The target was the capsid protein of Enterobacteria phage fr.

Target sequence: ASNFEEFVLVDNGGTGDVKVAPSNFANGVAEWISSNSRSQAYKVTCSVRQSSANNRKYTVKVEVPKVATQVQGGVELPVAAWRSYMNMELTIPVFATNDDCALIVKALQGTFKTGNPIATAIAANSGIY

Starting binder: EIEIFENTEEGYEKLMEMADEIENEEQRKFFKEIIKELSPDDGIIIVYKFSPNLRVIVKISIS

Predicted starting complex, target first:
Amino acid sequence: ASNFEEFVLVDNGGTGDVKVAPSNFANGVAEWISSNSRSQAYKVTCSVRQSSANNRKYTVKVEVPKVATQVQGGVELPVAAWRSYMNMELTIPVFATNDDCALIVKALQGTFKTGNPIATAIAANSGIY
Amino acid sequence: EIEIFENTEEGYEKLMEMADEIENEEQRKFFKEIIKELSPDDGIIIVYKFSPNLRVIVKISIS
Repeated sequence: ASNFEEFVLVDNGGTGDVKVAPSNFANGVAEWISSNSRSQAYKVTCSVRQSSANNRKYTVKVEVPKVATQVQGGVELPVAAWRSYMNMELTIPVFATNDDCALIVKALQGTFKTGNPIATAIAANSGIY
Repeated sequence: EIEIFENTEEGYEKLMEMADEIENEEQRKFFKEIIKELSPDDGIIIVYKFSPNLRVIVKISIS
């Protein structure tokens, strides 16, 4: 067993959840993708490398599709309109303990928690005041 | 404690100023190496200050 497993990327309370499943793991880059067509799929990648003698760098990328509809022959069909990309680079010193790393993950979760200033600004398409 | 910086020349200068506050010489040097490795693109830099000598950098860009 490994940590390269399916997970819920967007929690919408069950039926509307976006799940991503392992789709590729090549050249040190793990990839998860949702079950949609390629153009309408969410995609997550993660890699880690020792970026210097004393630092490790995690690179996490998330692609979020925006799907629009078109009418063809009287039927609404989904088409990809555009995609949003998130690129995160997390650099951690090699002397960080497992407890330090767990705290780092908690801090990342808190930074984007619903209701916090950064999450609110992104959701409202605004800046920080 | 969290501080946010723009991924610009001015933001990098402020990051270097923050790095100079680190008392331990080796830790200060290592933090400056992280700053030098940041890629230039649109985005924000978030610094998590867990202790005087443990600071973690996250760069996030959305497009």

All structures and binding outcomes described here were computed; none was measured.

The first design introduced I34E/K49R into the second helix and second strand of the starting binder, which had no reliable placement on the target. The modelled interaction was essentially unchanged. Placement remained uncertain, and the starting binder stayed the template, the best design so far and the basis for further mutations.

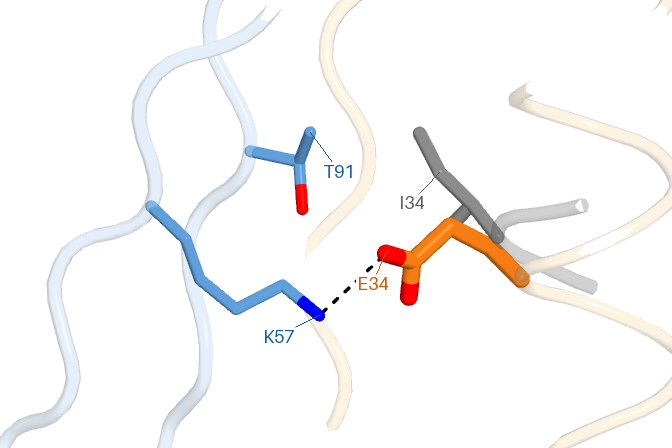
I34E near target Lys57 and Thr91, with the old binder overlaid on the new pose, the old side chain gray, the new orange and target residues blue. Here and below, any dashes link polar atoms that lie close in one sampled model; the text goes by what most predictions agree on, which may be fewer bonds.

I34M replaced the same isoleucine alone. The modelled interaction became stronger, and this design became the template. A defined pose emerged, with Met34 against target Thr91 and Pro93. Flexible, unbranched methionine probably fitted this surface better than isoleucine.

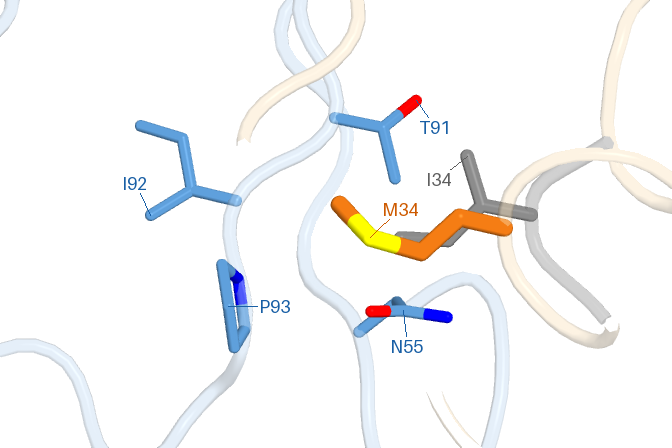
I34M beside target Asn55, Thr91, Ile92 and Pro93.

V56T/I60M/S61V altered the third strand, where Val56 touched target Ile104, Ile60 met target Met86, Met88 and Phe112, and Ser61 paired backbones with target Asn87. The modelled interaction weakened. Val61 preserved the pairing and Thr56 added target Ile92, but Met60 lost Met88. That loss, or threonine's hydroxyl among nonpolar neighbours, may have been responsible.

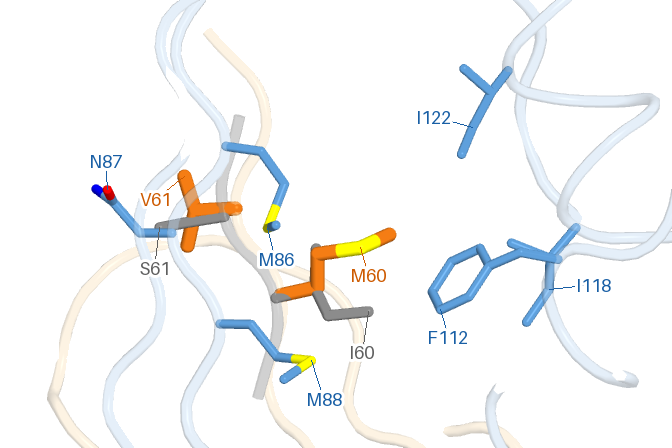
I60M/S61V near target Met86, Asn87, Met88 and Phe112.

M34E/V58I/S61Q changed Met34 and Ser61 together with Val58, which rested on target Met88 and Leu90. The result was a weaker modelled interaction. Glu34 formed hydrogen bonds to target Asn55 and Thr91 and a salt bridge to target Lys57, while Ile58 reached target Leu108. These gains apparently did not repay the loss of methionine's Pro93 contact and of neighbouring hydrogen bonds to target Ser51 and Asn54.

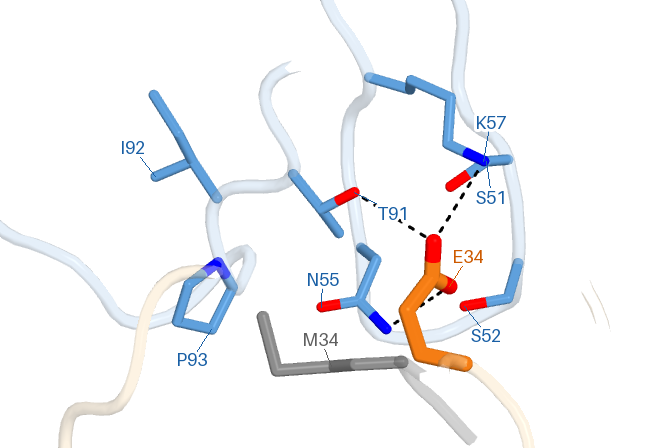
M34E among target Asn55, Lys57, Thr91 and Pro93.

S39D/L54F replaced a loop serine hydrogen-bonded to target Glu89 and a third-strand leucine touching target Pro93 and Asp100. The modelled interaction lost strength, and no dependable pose remained. Aspartate may have repelled Glu89, or the phenyl ring may have fitted poorly.

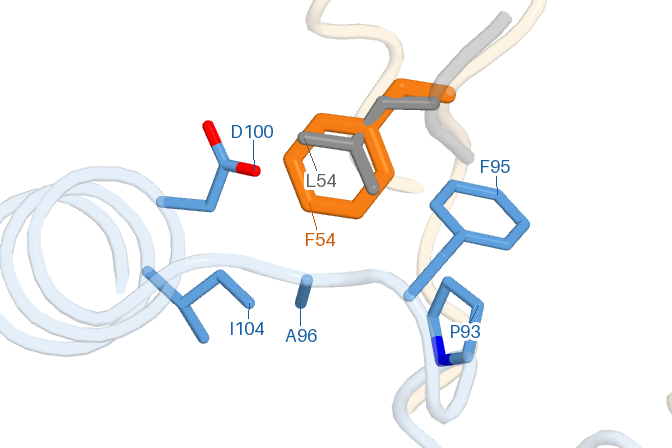
L54F near target Pro93, Ala96 and Asp100.

M34N put a short amide in place of the methionine lying on target Thr91 and Pro93. This weakened the modelled interaction and left the binder's position uncertain, suggesting that the site favored a longer, nonpolar side chain.

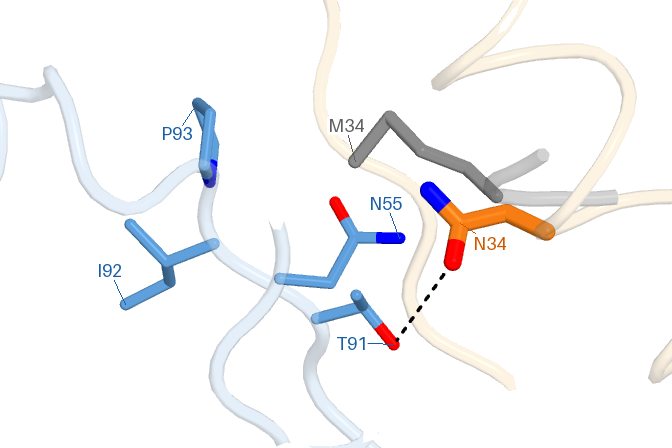
M34N beside target Thr91 and Pro93.

M34I/S51G returned isoleucine to that site and removed a second-strand serine with no persistent target contact. The modelled interaction got weaker. Ile34 touched target Asn55 and Thr91 but missed Pro93, and binder Glu33 and Glu37 lost hydrogen bonds. This agreed with the earlier preference for methionine, although glycine could also have loosened the strand.

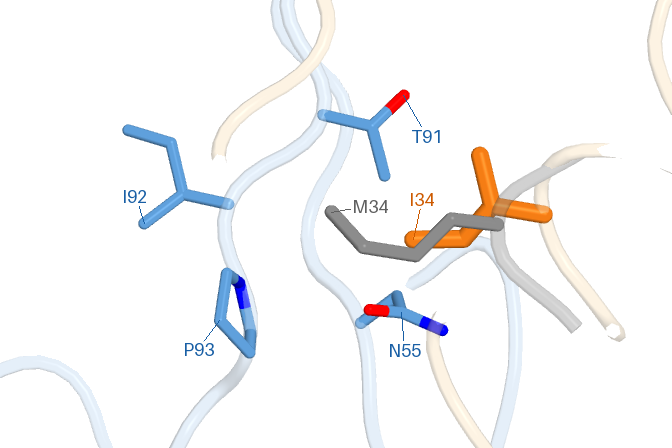
M34I beside target Asn55, Thr91 and Pro93.

I60W enlarged the binder residue seated against target Met86, Met88 and Phe112. A weaker modelled interaction followed, without a trustworthy pose. Tryptophan was probably too bulky for this hydrophobic site.

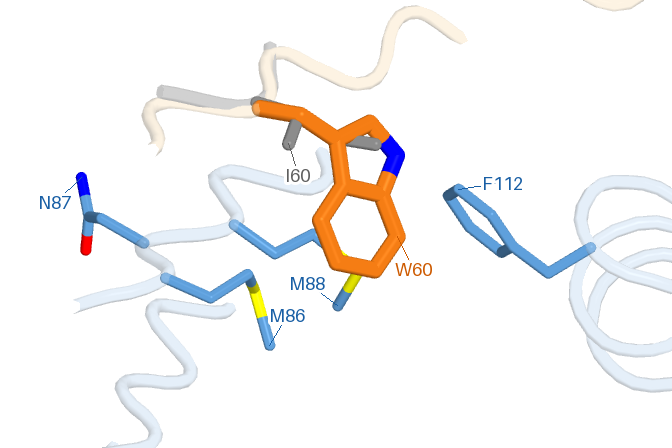
I60W near target Met86, Met88 and Phe112.

M34S/E37T shortened both Met34 and its helical neighbour Glu37, which hydrogen-bonded to target Ser51, Ser52 and Asn55. The modelled interaction weakened, and the binder could not be placed reliably. Both replacements plausibly lacked the reach of the originals.

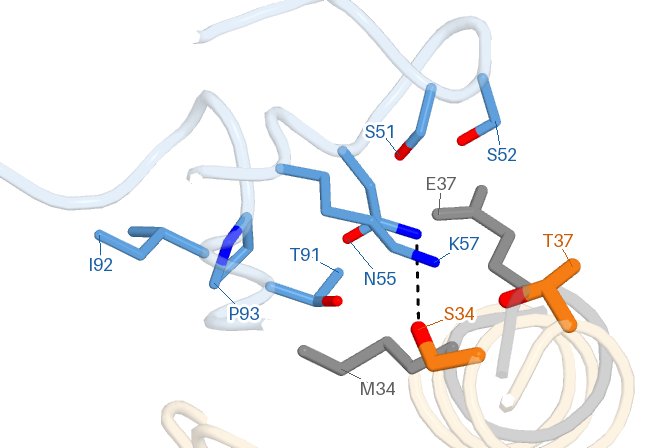
M34S/E37T near target Ser51, Ser52, Asn55 and Thr91.

R55I replaced a third-strand arginine that only grazed target Pro93. The modelled interaction held about level, so the template was retained. Isoleucine also just brushed Pro93, consistent with a peripheral position, while contacts elsewhere were both gained and lost.

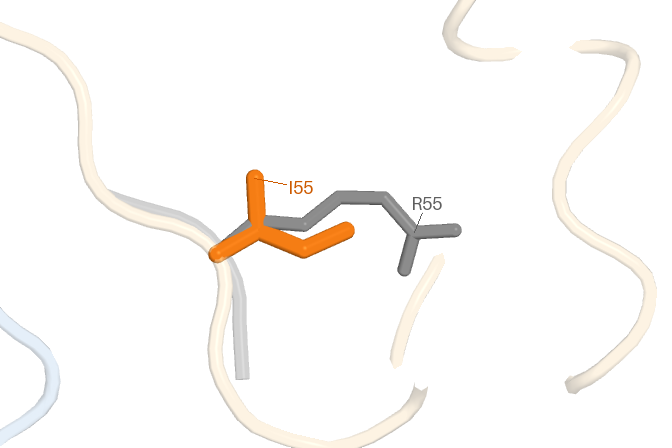
R55I, with no target residue close enough to be drawn.

V58L/S61T/S63H changed the valine on target Met88 and Leu90 and the serines whose backbones paired with target Asn87 and Tyr85. The modelled interaction grew stronger, and all three mutations entered the template. With the pairing intact, Leu58 additionally reached target Leu108 and Phe112, and His63 lay against Tyr85. Fuller packing along the strand was the likely benefit, though no mutation was isolated.

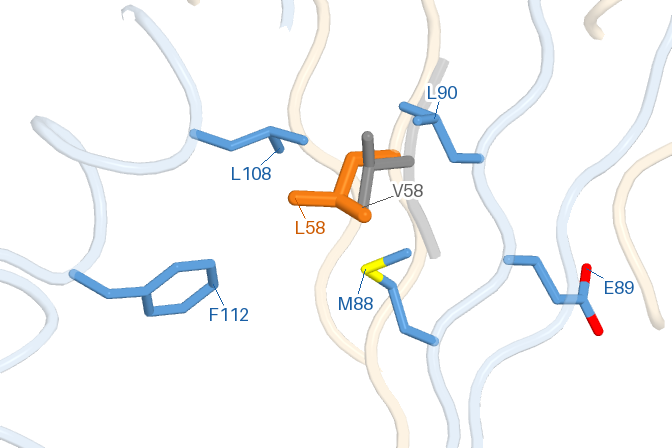
V58L among target Met88, Leu90, Leu108 and Phe112.

M34R/E37Y/L38R replaced the methionine on target Thr91 and Pro93, the glutamate bonded to target Ser51, Ser52 and Asn55, and a loop leucine skimming target Glu89. The modelled interaction became far weaker, with no credible pose. Nonpolar packing and hydrogen bonds were probably sacrificed together, and the added positive charge may have opposed target Lys57.

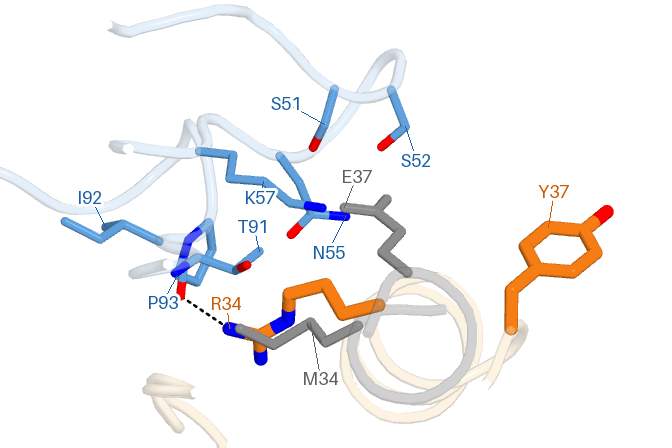
M34R/E37Y near target Ser51, Asn55, Lys57 and Thr91.

E6A/L58V/H63S altered a loop glutamate without lasting target contacts, the leucine reaching target Leu108 and Phe112, and the histidine on target Tyr85. The modelled interaction weakened. Those side-chain contacts disappeared while binder Thr61 remained, suggesting that Leu58, His63 or both underlay the earlier gain, although an effect of E6A could not be excluded.

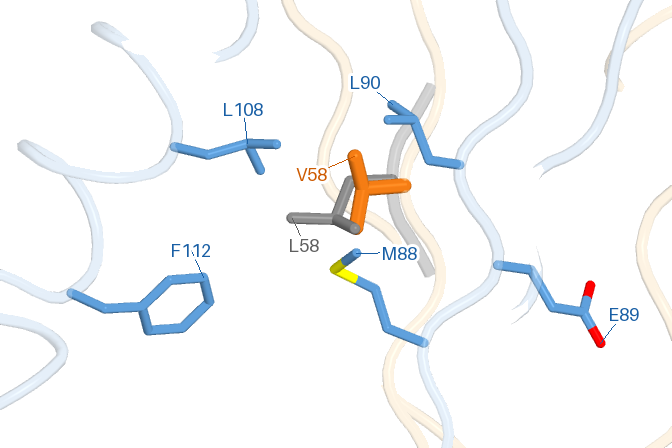
L58V among target Met88, Leu90, Leu108 and Phe112.

F30A/R55Y removed a second-helix ring touching target Asn54 and Phe95 and replaced the arginine at the edge of target Pro93. A stronger modelled interaction made this the new template. Ala30 retained Phe95 and made a backbone hydrogen bond to target Asn55, while binder Glu26 and Gln27 also met Phe95. Tyr55 hardly engaged the target. The smaller residue may have let the helix settle closer, but neither mutation was tested alone.

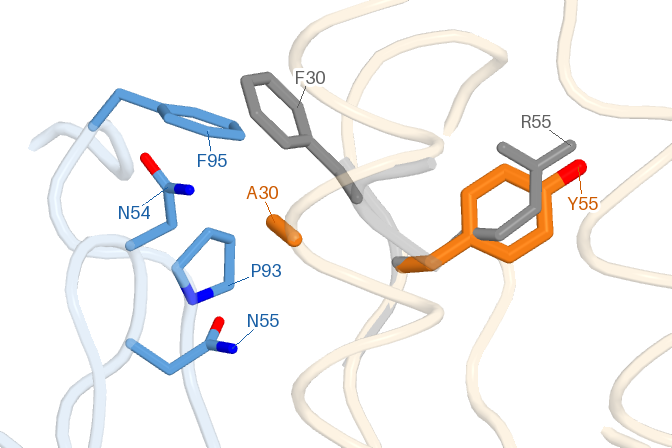
F30A/R55Y near target Asn54, Asn55, Pro93 and Phe95.

Q27M/M34D changed the glutamine on target Phe95 and the methionine now spanning target Asn55, Thr91, Ile92 and Pro93. The modelled interaction came out weaker. Met27 gained Pro93, but Asp34 held only Thr91, to which it hydrogen-bonded. A short, charged side chain seemed a poor substitute for methionine's broad packing.

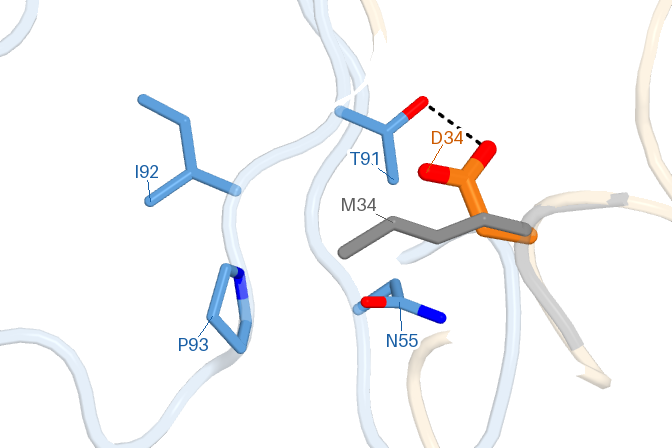
M34D beside target Asn55, Thr91, Ile92 and Pro93.

E33G/E37M removed the second-helix glutamates that together hydrogen-bonded to target Ser51, Ser52 and Asn54. The modelled interaction weakened sharply. Gly33 scarcely reached target Asn55, and Met37 kept only a backbone hydrogen bond to target Lys57. Losing the polar network, perhaps with some helix stability, apparently outweighed a new salt bridge between binder Lys59 and target Glu89.

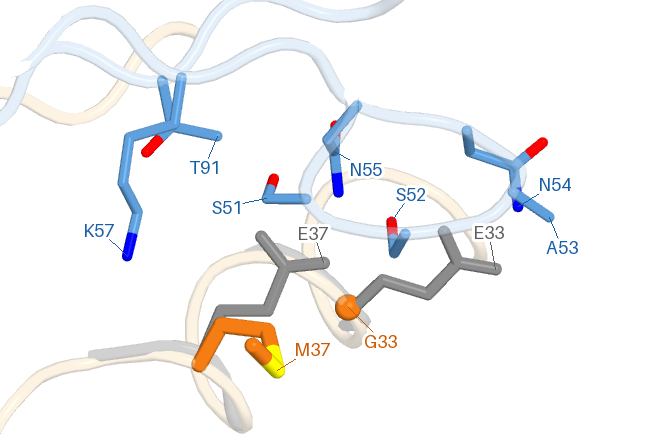
E33G/E37M near target Ser51, Ser52, Asn54 and Lys57.

M18L/E26K changed a first-helix methionine with no regular target contact and the glutamate touching target Phe95. The modelled interaction became slightly stronger, and both mutations joined the template. Lys26 still touched Phe95 and Leu18 gained no partner, so the contacts did not explain the improvement.

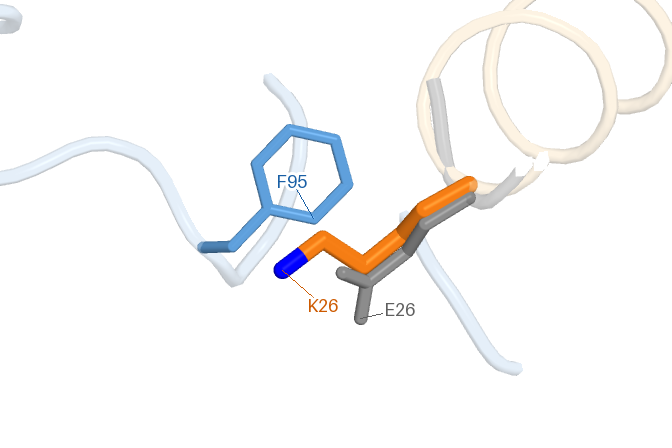
E26K beside target Phe95.

Q27R/L54F replaced the glutamine against target Phe95 and the leucine against target Pro93 and Asp100. The modelled interaction got weaker. Those contacts survived and Phe54 added target Ala96, leaving the cause unclear, although L54F had now appeared in two unfavorable designs.

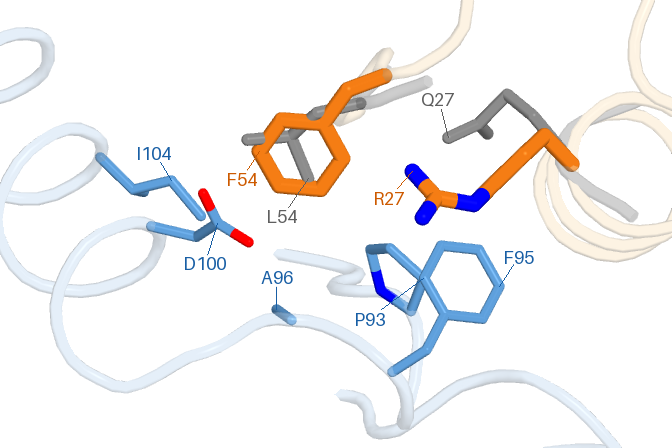
Q27R/L54F near target Pro93, Phe95, Ala96 and Asp100.

The best design therefore carried M18L/E26K/F30A/I34M/R55Y/V58L/S61T/S63H. Its modelled interaction was far stronger than the starting binder's, and its interface was predicted with moderate confidence.

Final binder: EIEIFENTEEGYEKLMELADEIENEKQRKAFKEMIKELSPDDGIIIVYKFSPNLYVILKITIH

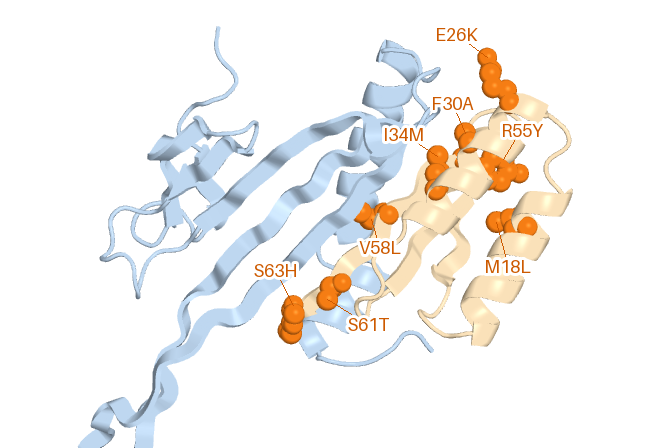
The final complex, with the target pale blue, the binder pale orange and side chains that differ from the start as orange spheres.

The predictions favored a binder whose third strand paired its backbone, at positions 57, 59, 61 and 63, with target Thr91, Glu89, Asn87 and Tyr85. Medium-sized aliphatic side chains suited the adjoining hydrophobic face: Val56 on target Ile104, Leu58 among target Met88, Leu90, Leu108 and Phe112, and Ile60 on target Met86 and Phe112. Binder Tyr48 and Phe50 covered the target helix around Ala107, and binder His63 added packing at the strand's end. On the binder's second helix, the preferred arrangement combined methionine at 34, glutamates at 33 and 37 for target Ser51, Ser52 and Asn54, and probably a small residue at 30.

The predictions disfavored tryptophan at binder position 60 and asparagine at 34. With less certainty, because the mutations came in combination, they also argued against other polar, charged or branched residues at 34, removal of the two glutamates, aspartate at 39 and phenylalanine at 54.